Design review of a nanobody against a DUF4440 domain-containing protein

The target, a DUF4440 domain-containing protein from Sphingobacteriaceae: MEREILKLEEQIVAAILSSDVAVLDHVLHDQLVFVNHLGMTLSKKQDLAPHITGDLKITGLVASDLQLRVFGDTCVVLVTKDIRGSYLNQPFDSKLKFTRIWKSFDGNWKVIAASSVPVG

The starting nanobody: EVQLVESGGGLVQPGRSLTLSCAASGFTIRGNAMGWYRQAPGKQRELVAAILEDTTYYADSVKGRFTISRDNAKNSIYLQMNSLRPEDTALYYCAIFGRVGGYIFGRDNPGYWGQGTQVTVSS

Structure prediction before any mutation:
């Protein structure tokens, strides 16, 4: 269970780096809710859009301080990500702390909720 | 080349309304986080409103008075400013915000800004 979630978290990193929308679409639940640091709520479609358009290009993504809390068929992940890339050809460098909620649906883990805040 | 062109600023009396427009070119606004900043003389630049698809953010100082909207067909965003006050006097900038997922980069450092349009509220 923990090992499965760690593997899925690694797959998300790889998919983000390669803009593999098919992998991201698979691991995100269709009813995903994401709350950003401004209090805006985003859907799965909105979360995927920059990868689909190619506006977002991630060139570096390093995870740290990963914590998992397992509650039966639900897992809470806390992780800090150091992210580098470009958006509409403008370079950026960001360090974000994510909370991600995974739920198992007949052995298939999906992200059902997430939030992010900037750190240091 | 990404460009943002603001218009609709002017001199108005307190209590009146203005609509600001921002025409974008060189990219499609659909799927991008966009918004309005303002900077009054001697003040820090502040985020006034932001829009991403159908979700919005407003600064507390403008909630209930200002409305941000998007027209994907015209590749434009708008700021409807009602019940204007002297403290709304500022240079208003349209901006594109970079983002990773739901996180919008830098409230103080959007990726692209326009030249701004002046709004002056004075009797």
């Amino acid at each position: 269970m923990e090992r499965e979630i760690l593997k899925l978290e690694e797959q998300i990193v790889a998919a983000i780096l390669s803009s593999d929308v098919a992998v991201l679409d698979h691991v995100l639940h269709d009813q995903l809710v994401f709350v950003n640091h401004l209090g805006m709520t985003l859907s799965k479609k909105q979360d995927l859009a920059p990868h689909i358009t190619g506006d977002l290009k991630i060139t570096g993504l390093v995870a740290s301080d990963l914590q998992l809390r397992v509650f039966g068929d639900t897992c809470v992940v806390l992780v800090t990500k150091d992210i580098r890339g470009s958006y509409l050809n403008q370079p950026f460098d960001s360090k974000l702390k994510f909370t991600r909620i995974w739920k198992s649906f007949d052995g298939n883990w999906k992200v059902i909720a997430a939030s992010s805040v900037p750190v240091g | 080349e990404v460009q943002l062109v603001e218009s609709g600023g002017g001199l108005v009396q307190p209590g009146r309304s203005l609509t600001l427009s921002c025409a974008a070119s060189g990219f499609t606004i659909r799927g991008n986080a966009m918004g309005w900043y303002r900077q009054a003389p001697g003040k820090q630049r502040e985020l006034v409103a932001a829009i991403l698809e159908d979700t919005t953010y407003y600064a507390d100082s403008v909630k209930g008075r200002f409305t941000i909207s998007r027209d994907n067909a015209k590749n434009s965003i708008y700021l409807q400013m009602n019940s204007l006050r002297p403290e709304d006097t500022a240079l208003y900038y349209c901006a594109i915000f970079g983002r990773v997922g739901g996180y919008i980069f830098g409230r103080d450092n959007p990726g692209y800004w326009g030249q701004g349009t002046q709004v002056t509220v004075s009797s």

The site on the target combines nonpolar strand residues (Met40, Leu42, Phe92, Leu96), a loop bearing His37 and Leu38, a helix bearing Gln46 and Pro50, and a stretch containing Tyr87, Leu88 and Gln90. Numbering is sequential along each chain and follows no antibody scheme.

All structures and binding outcomes here are computational predictions, presumably reasonable but not measured. Each round is compared with the template, the best design up to that point.

Round 1 models Gly102→Leu in CDR3, which appears to impair binding severely. The glycine backbone hydrogen-bonds to target Asn36, whereas the leucine variant has no reliable placement. The loop probably runs too close to the target here for a bulky side chain, or needs a backbone shape that glycine adopts most easily.

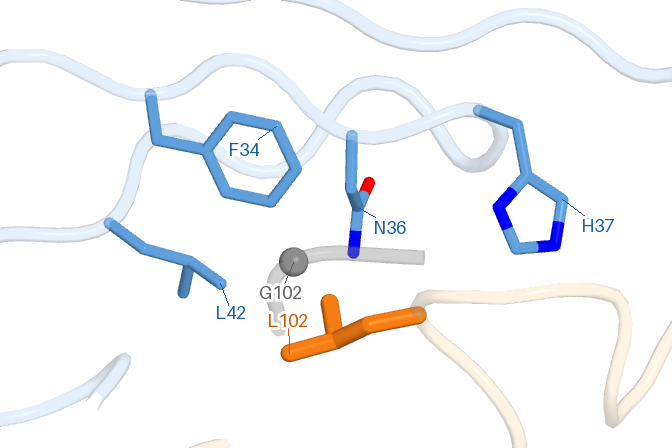
Gly102→Leu, with the old residue in gray, the new in orange, and target Phe34, Asn36, His37 and Leu42 in blue. The close-ups each come from a single predicted structure, whose polar contacts are dashed; some don't hold up in repeat predictions, and the text doesn't count them.

With Ile104→Phe in round 2, binding is expected to increase relative to the template. This CDR3 position keeps its backbone hydrogen bond to target His37 and its contact with Met40, and now reaches Leu38 too. The broader ring plausibly covers this nonpolar patch better. Elsewhere, binder Glu53 gains a hydrogen bond to target Gln46, and binder Phe27 leaves target Leu88. The variant becomes the template.

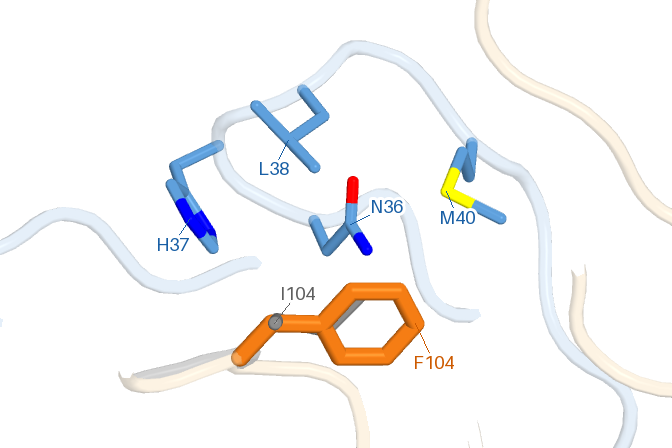
Ile104→Phe beside target Asn36, His37, Leu38 and Met40.

After Phe105→Thr in round 3, the binder is predicted to bind far more loosely. The CDR3 phenylalanine rests against target Phe92 and Ser94, and without it the model finds no convincing complex. A small, polar threonine presumably cannot replace the contact between aromatic rings.

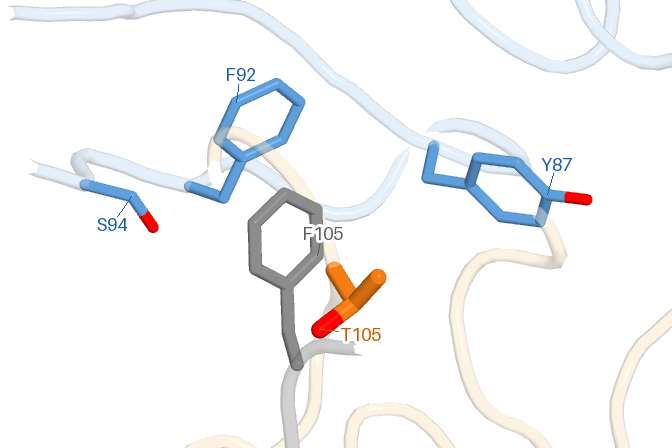
Phe105→Thr, laid onto the template's pose, with target Tyr87, Phe92 and Ser94.

Under Glu53→Arg and Tyr112→Thr in round 4, predicted affinity falls sharply. In the template, Glu53 of CDR2 hydrogen-bonds to target Gln46, while Tyr112 of CDR3 both lies against and hydrogen-bonds to target Leu88 and Gln90. The variant's position is uncertain, and the charge reversal cannot be separated from the loss of the ring.

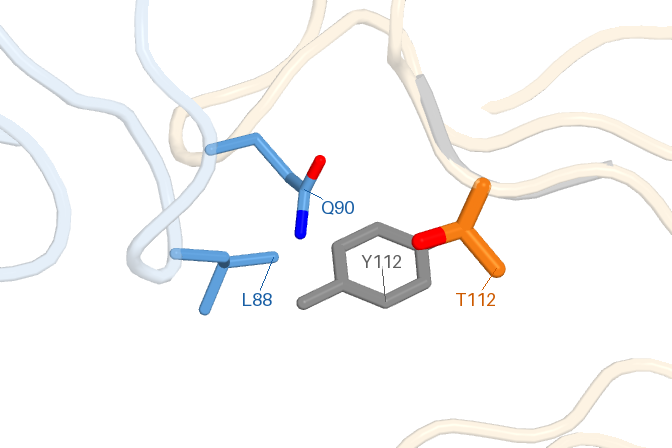
Tyr112→Thr, overlaid on the template's pose, with target Leu88 and Gln90.

If Tyr103→Pro is made, as in round 5, the binder is predicted to bind much worse. The CDR3 tyrosine sits against target His37, Leu96 and Pro118, and the proline variant cannot be placed with confidence. Proline removes the aromatic surface and restricts the backbone, either of which could unseat the loop.

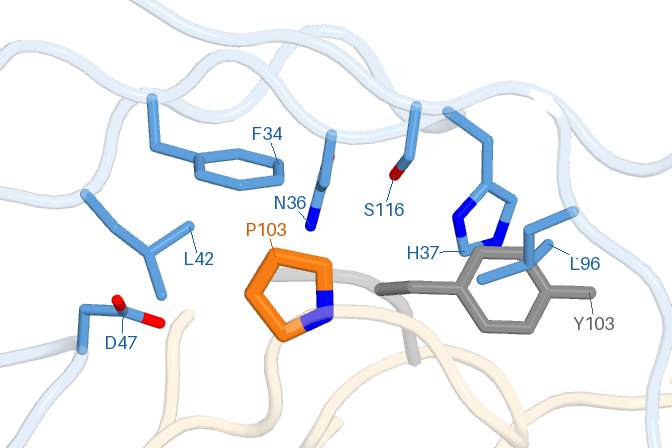
Tyr103→Pro among target residues including Phe34, His37, Leu96 and Ser116.

In round 6 the binder carries Asn32→His, and it outperforms the template in predicted binding. The CDR1 asparagine hydrogen-bonds to target Tyr87, while histidine instead lies against both Tyr87 and Leu88. A flat ring that is still polar may suit these aromatic and aliphatic neighbors better than a short amide. His32 joins Phe104 in the template.

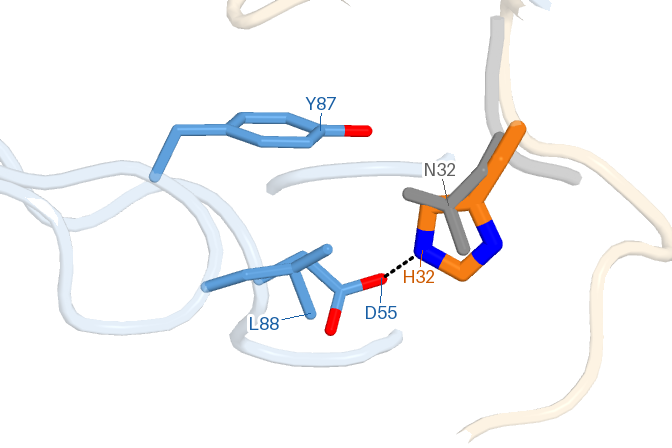
Asn32→His beside target Asp55, Tyr87 and Leu88.

Round 7 models Asp108→Lys, which appears to leave binding about the same. Neither residue makes lasting contact with the target from this CDR3 position, which may be why the charge reversal matters little here. Nearby contacts shift, including loss of the backbone hydrogen bond from binder Phe104 to target His37. The template keeps Asp108.

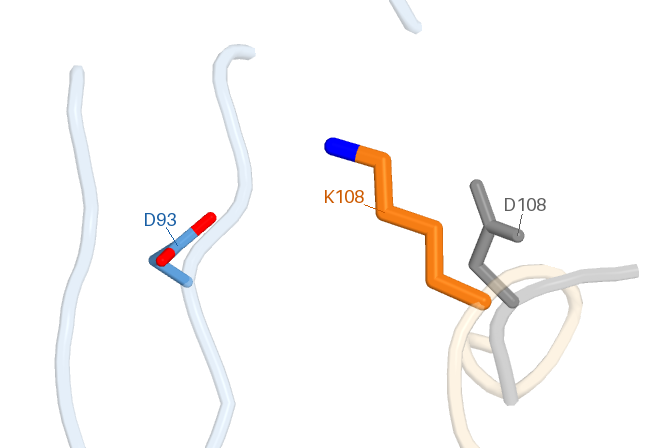
Asp108→Lys with target Asp93.

With Glu53→Asp and Arg99→Ala in round 8, binding is expected to decrease. Aspartate still hydrogen-bonds to target Gln46. The CDR3 arginine bonds to the backbone of that glutamine and lies along target Pro50 and Tyr87, which alanine only grazes. Losing the arginine's reach is a plausible cause, though neither mutation is tested alone.

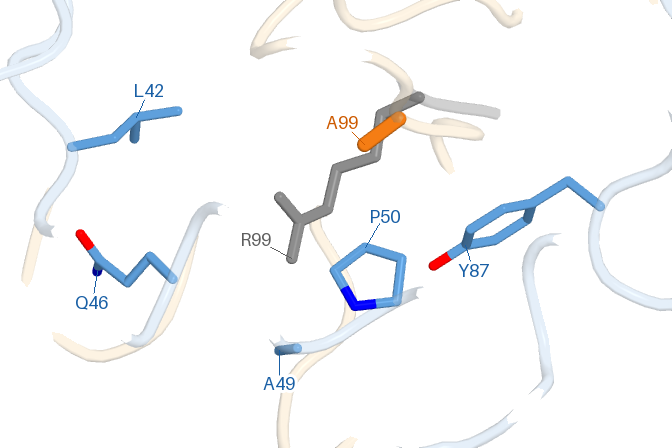
Arg99→Ala near target Leu42, Gln46, Pro50 and Tyr87.

After Tyr103→Ser and Phe104→Asn in round 9, predicted binding is far weaker. Serine keeps contact with target Leu96 and hydrogen-bonds to Ser116, but gives up His37 and Pro118. Asparagine merely brushes the target's Leu38 and Met40 patch, and the binder shifts position. Small polar groups seem a poor exchange for this pair of rings.

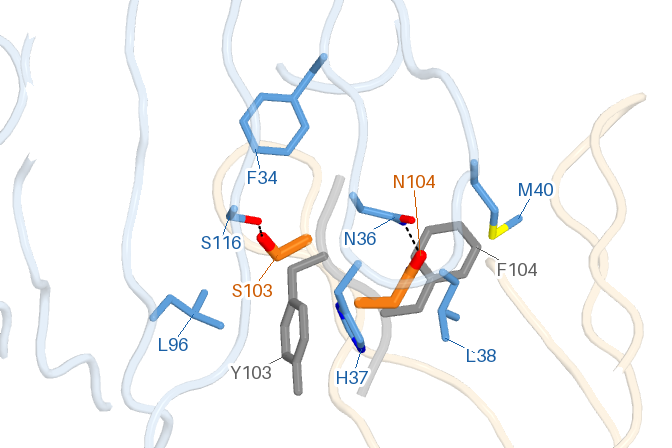
Tyr103→Ser and Phe104→Asn with target His37, Leu38, Met40, Leu96 and Ser116.

Under Leu52→Gln in round 10, computed affinity drops steeply. The CDR2 leucine touches target Leu42 and Gln46. Glutamine adds hydrogen bonding with target Gln46 but loses Leu42, and binder Glu53 loses its own bond to Gln46. The new polar contacts apparently do not repay the lost hydrophobic packing and the cost of stripping water from an amide.

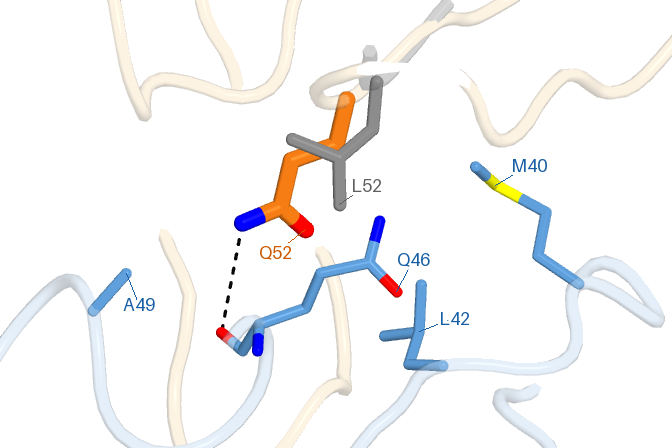
Leu52→Gln beside target Met40, Leu42, Gln46 and Ala49.

If Asn109→Gly is made, as in round 11, the binder is predicted to bind about equally well. This CDR3 position has no persistent target contact either way. Other contacts are traded, with binder Val100 moving from target Leu96 to Leu56 and Ile83, and the backbone of binder Gly101 bonding to target Ser116. The template is unchanged.

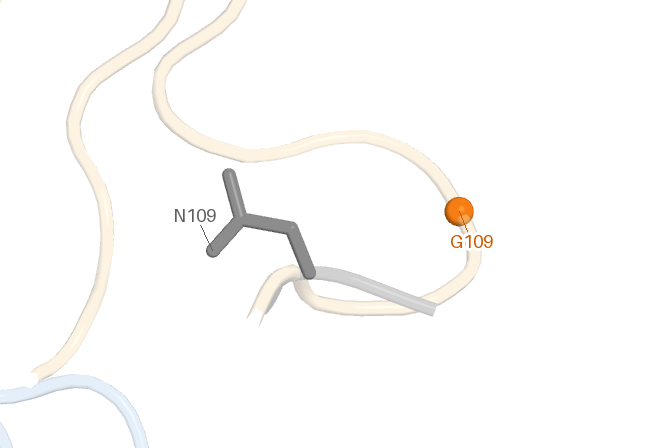
Asn109→Gly, with the old binder laid onto the new pose and no target residue close enough to draw.

In round 12 the binder carries Glu53→Tyr and Tyr103→Leu, and it falls far short of the template in modeled binding. Binder Tyr53 touches target Gln46 without the glutamate's hydrogen bond. Binder Leu103 retains target His37, Leu96 and Pro118 and adds Ser116 and Val117, so touching more residues is no guarantee of a better fit. The lost bond, the lost ring at position 103, or both may be responsible.

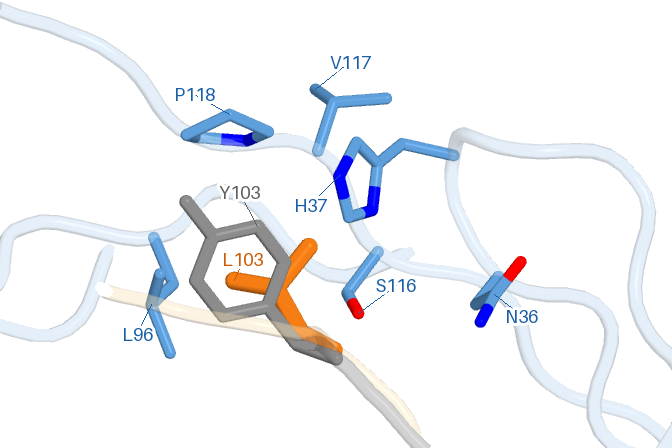
Tyr103→Leu with target His37, Leu96, Ser116, Val117 and Pro118.

Round 13 models Asn109→Gly with Tyr112→Asp, and the pair appears to enhance binding. The tyrosine's packing and hydrogen bonds with target Leu88 and Gln90 disappear, and both new residues only skim Gln90. Binder Val100 and Gly101 rearrange as in round 11, so the contacts do not explain the gain. Since Gly109 alone makes little difference, Asp112 seems to matter, by itself or together with the glycine. Both enter the template.

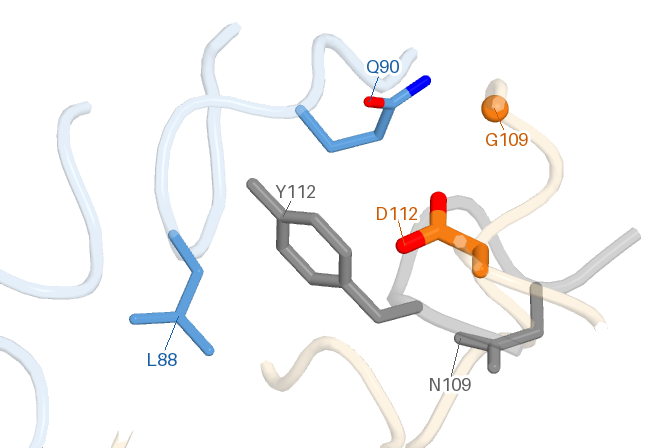
Tyr112→Asp and Asn109→Gly with target Leu88 and Gln90.

With Asp108→Lys on this new template in round 14, binding is expected to decrease. The aspartate now lightly touches target Gln90, while lysine finds no lasting partner. So faint a contact is a thin explanation, but the contrast with round 7 suggests that the mutation's effect depends on the surrounding loop.

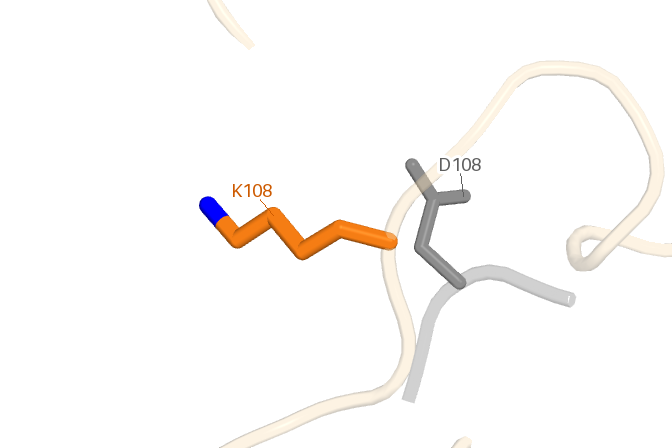
Asp108→Lys, with no target residue near enough to draw.

After Phe104→Ser in round 15, the binder is expected to bind much more loosely. In this template the ring lies on target Met40 and Leu42, and the backbone bonds to target His37. Serine yields no dependable complex, although it could in principle make the same backbone bond. Together with round 2, this points to a need for nonpolar bulk.

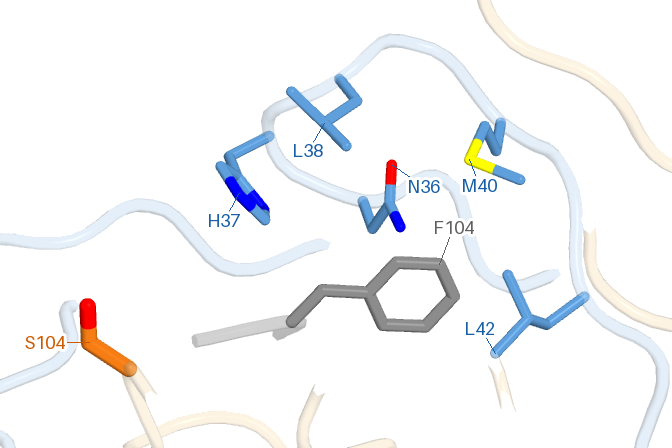
Phe104→Ser, laid onto the template's pose, with target His37, Leu38, Met40 and Leu42.

Under Glu53→Asp and Arg99→Phe in round 16, predicted affinity goes far down. Aspartate again keeps a hydrogen bond to target Gln46. Phenylalanine touches target Leu42 and Pro50 but loses Tyr87 and the bond to the Gln46 backbone. Bulk alone may not substitute for arginine, though Asp53 is also present in round 8 and could contribute to both losses.

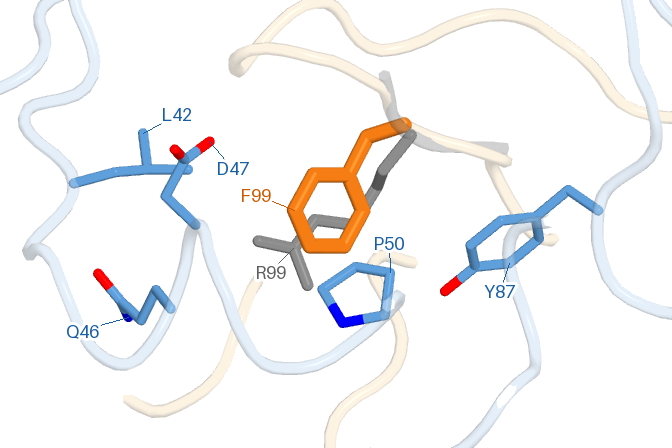
Arg99→Phe near target Leu42, Gln46, Asp47, Pro50 and Tyr87.

The best design of the series is that of round 13, carrying Asn32→His, Ile104→Phe, Asn109→Gly and Tyr112→Asp. It is predicted to bind far better than the start, and its interface is modeled with confidence.

Its sequence: EVQLVESGGGLVQPGRSLTLSCAASGFTIRGHAMGWYRQAPGKQRELVAAILEDTTYYADSVKGRFTISRDNAKNSIYLQMNSLRPEDTALYYCAIFGRVGGYFFGRDGPGDWGQGTQVTVSS

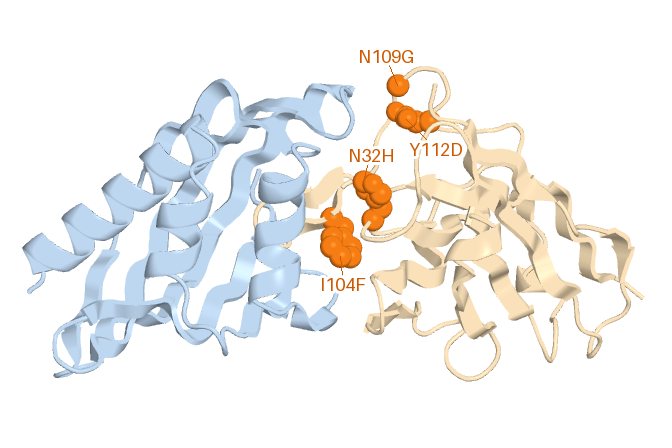
The whole final complex, with the target pale blue, the binder pale orange, and side chains that differ from the start as orange spheres.

The predictions favor a binder centered on CDR3, with glycine at 102 against target Asn36, followed by a run of aromatic residues. Binder Tyr103 covers target His37, Leu96 and Pro118, binder Phe104 covers target Met40 and Leu42, and binder Phe105 meets target Phe92. Around this core they favor histidine at 32 against target Tyr87 and Leu88, and a nonpolar leucine at 52 against target Leu42. Binder Glu53 and Arg99, both hydrogen-bonded to target Gln46, are worth keeping, though the evidence comes only from paired mutations. Binder position 112 needs no ring, as aspartate is preferred there alongside Gly109, and in that setting Asp108 is preferred to lysine. The predictions argue against bulk at binder position 102, proline at 103, small polar residues across 103 to 105, and trading the nonpolar contact at 52 for hydrogen bonds.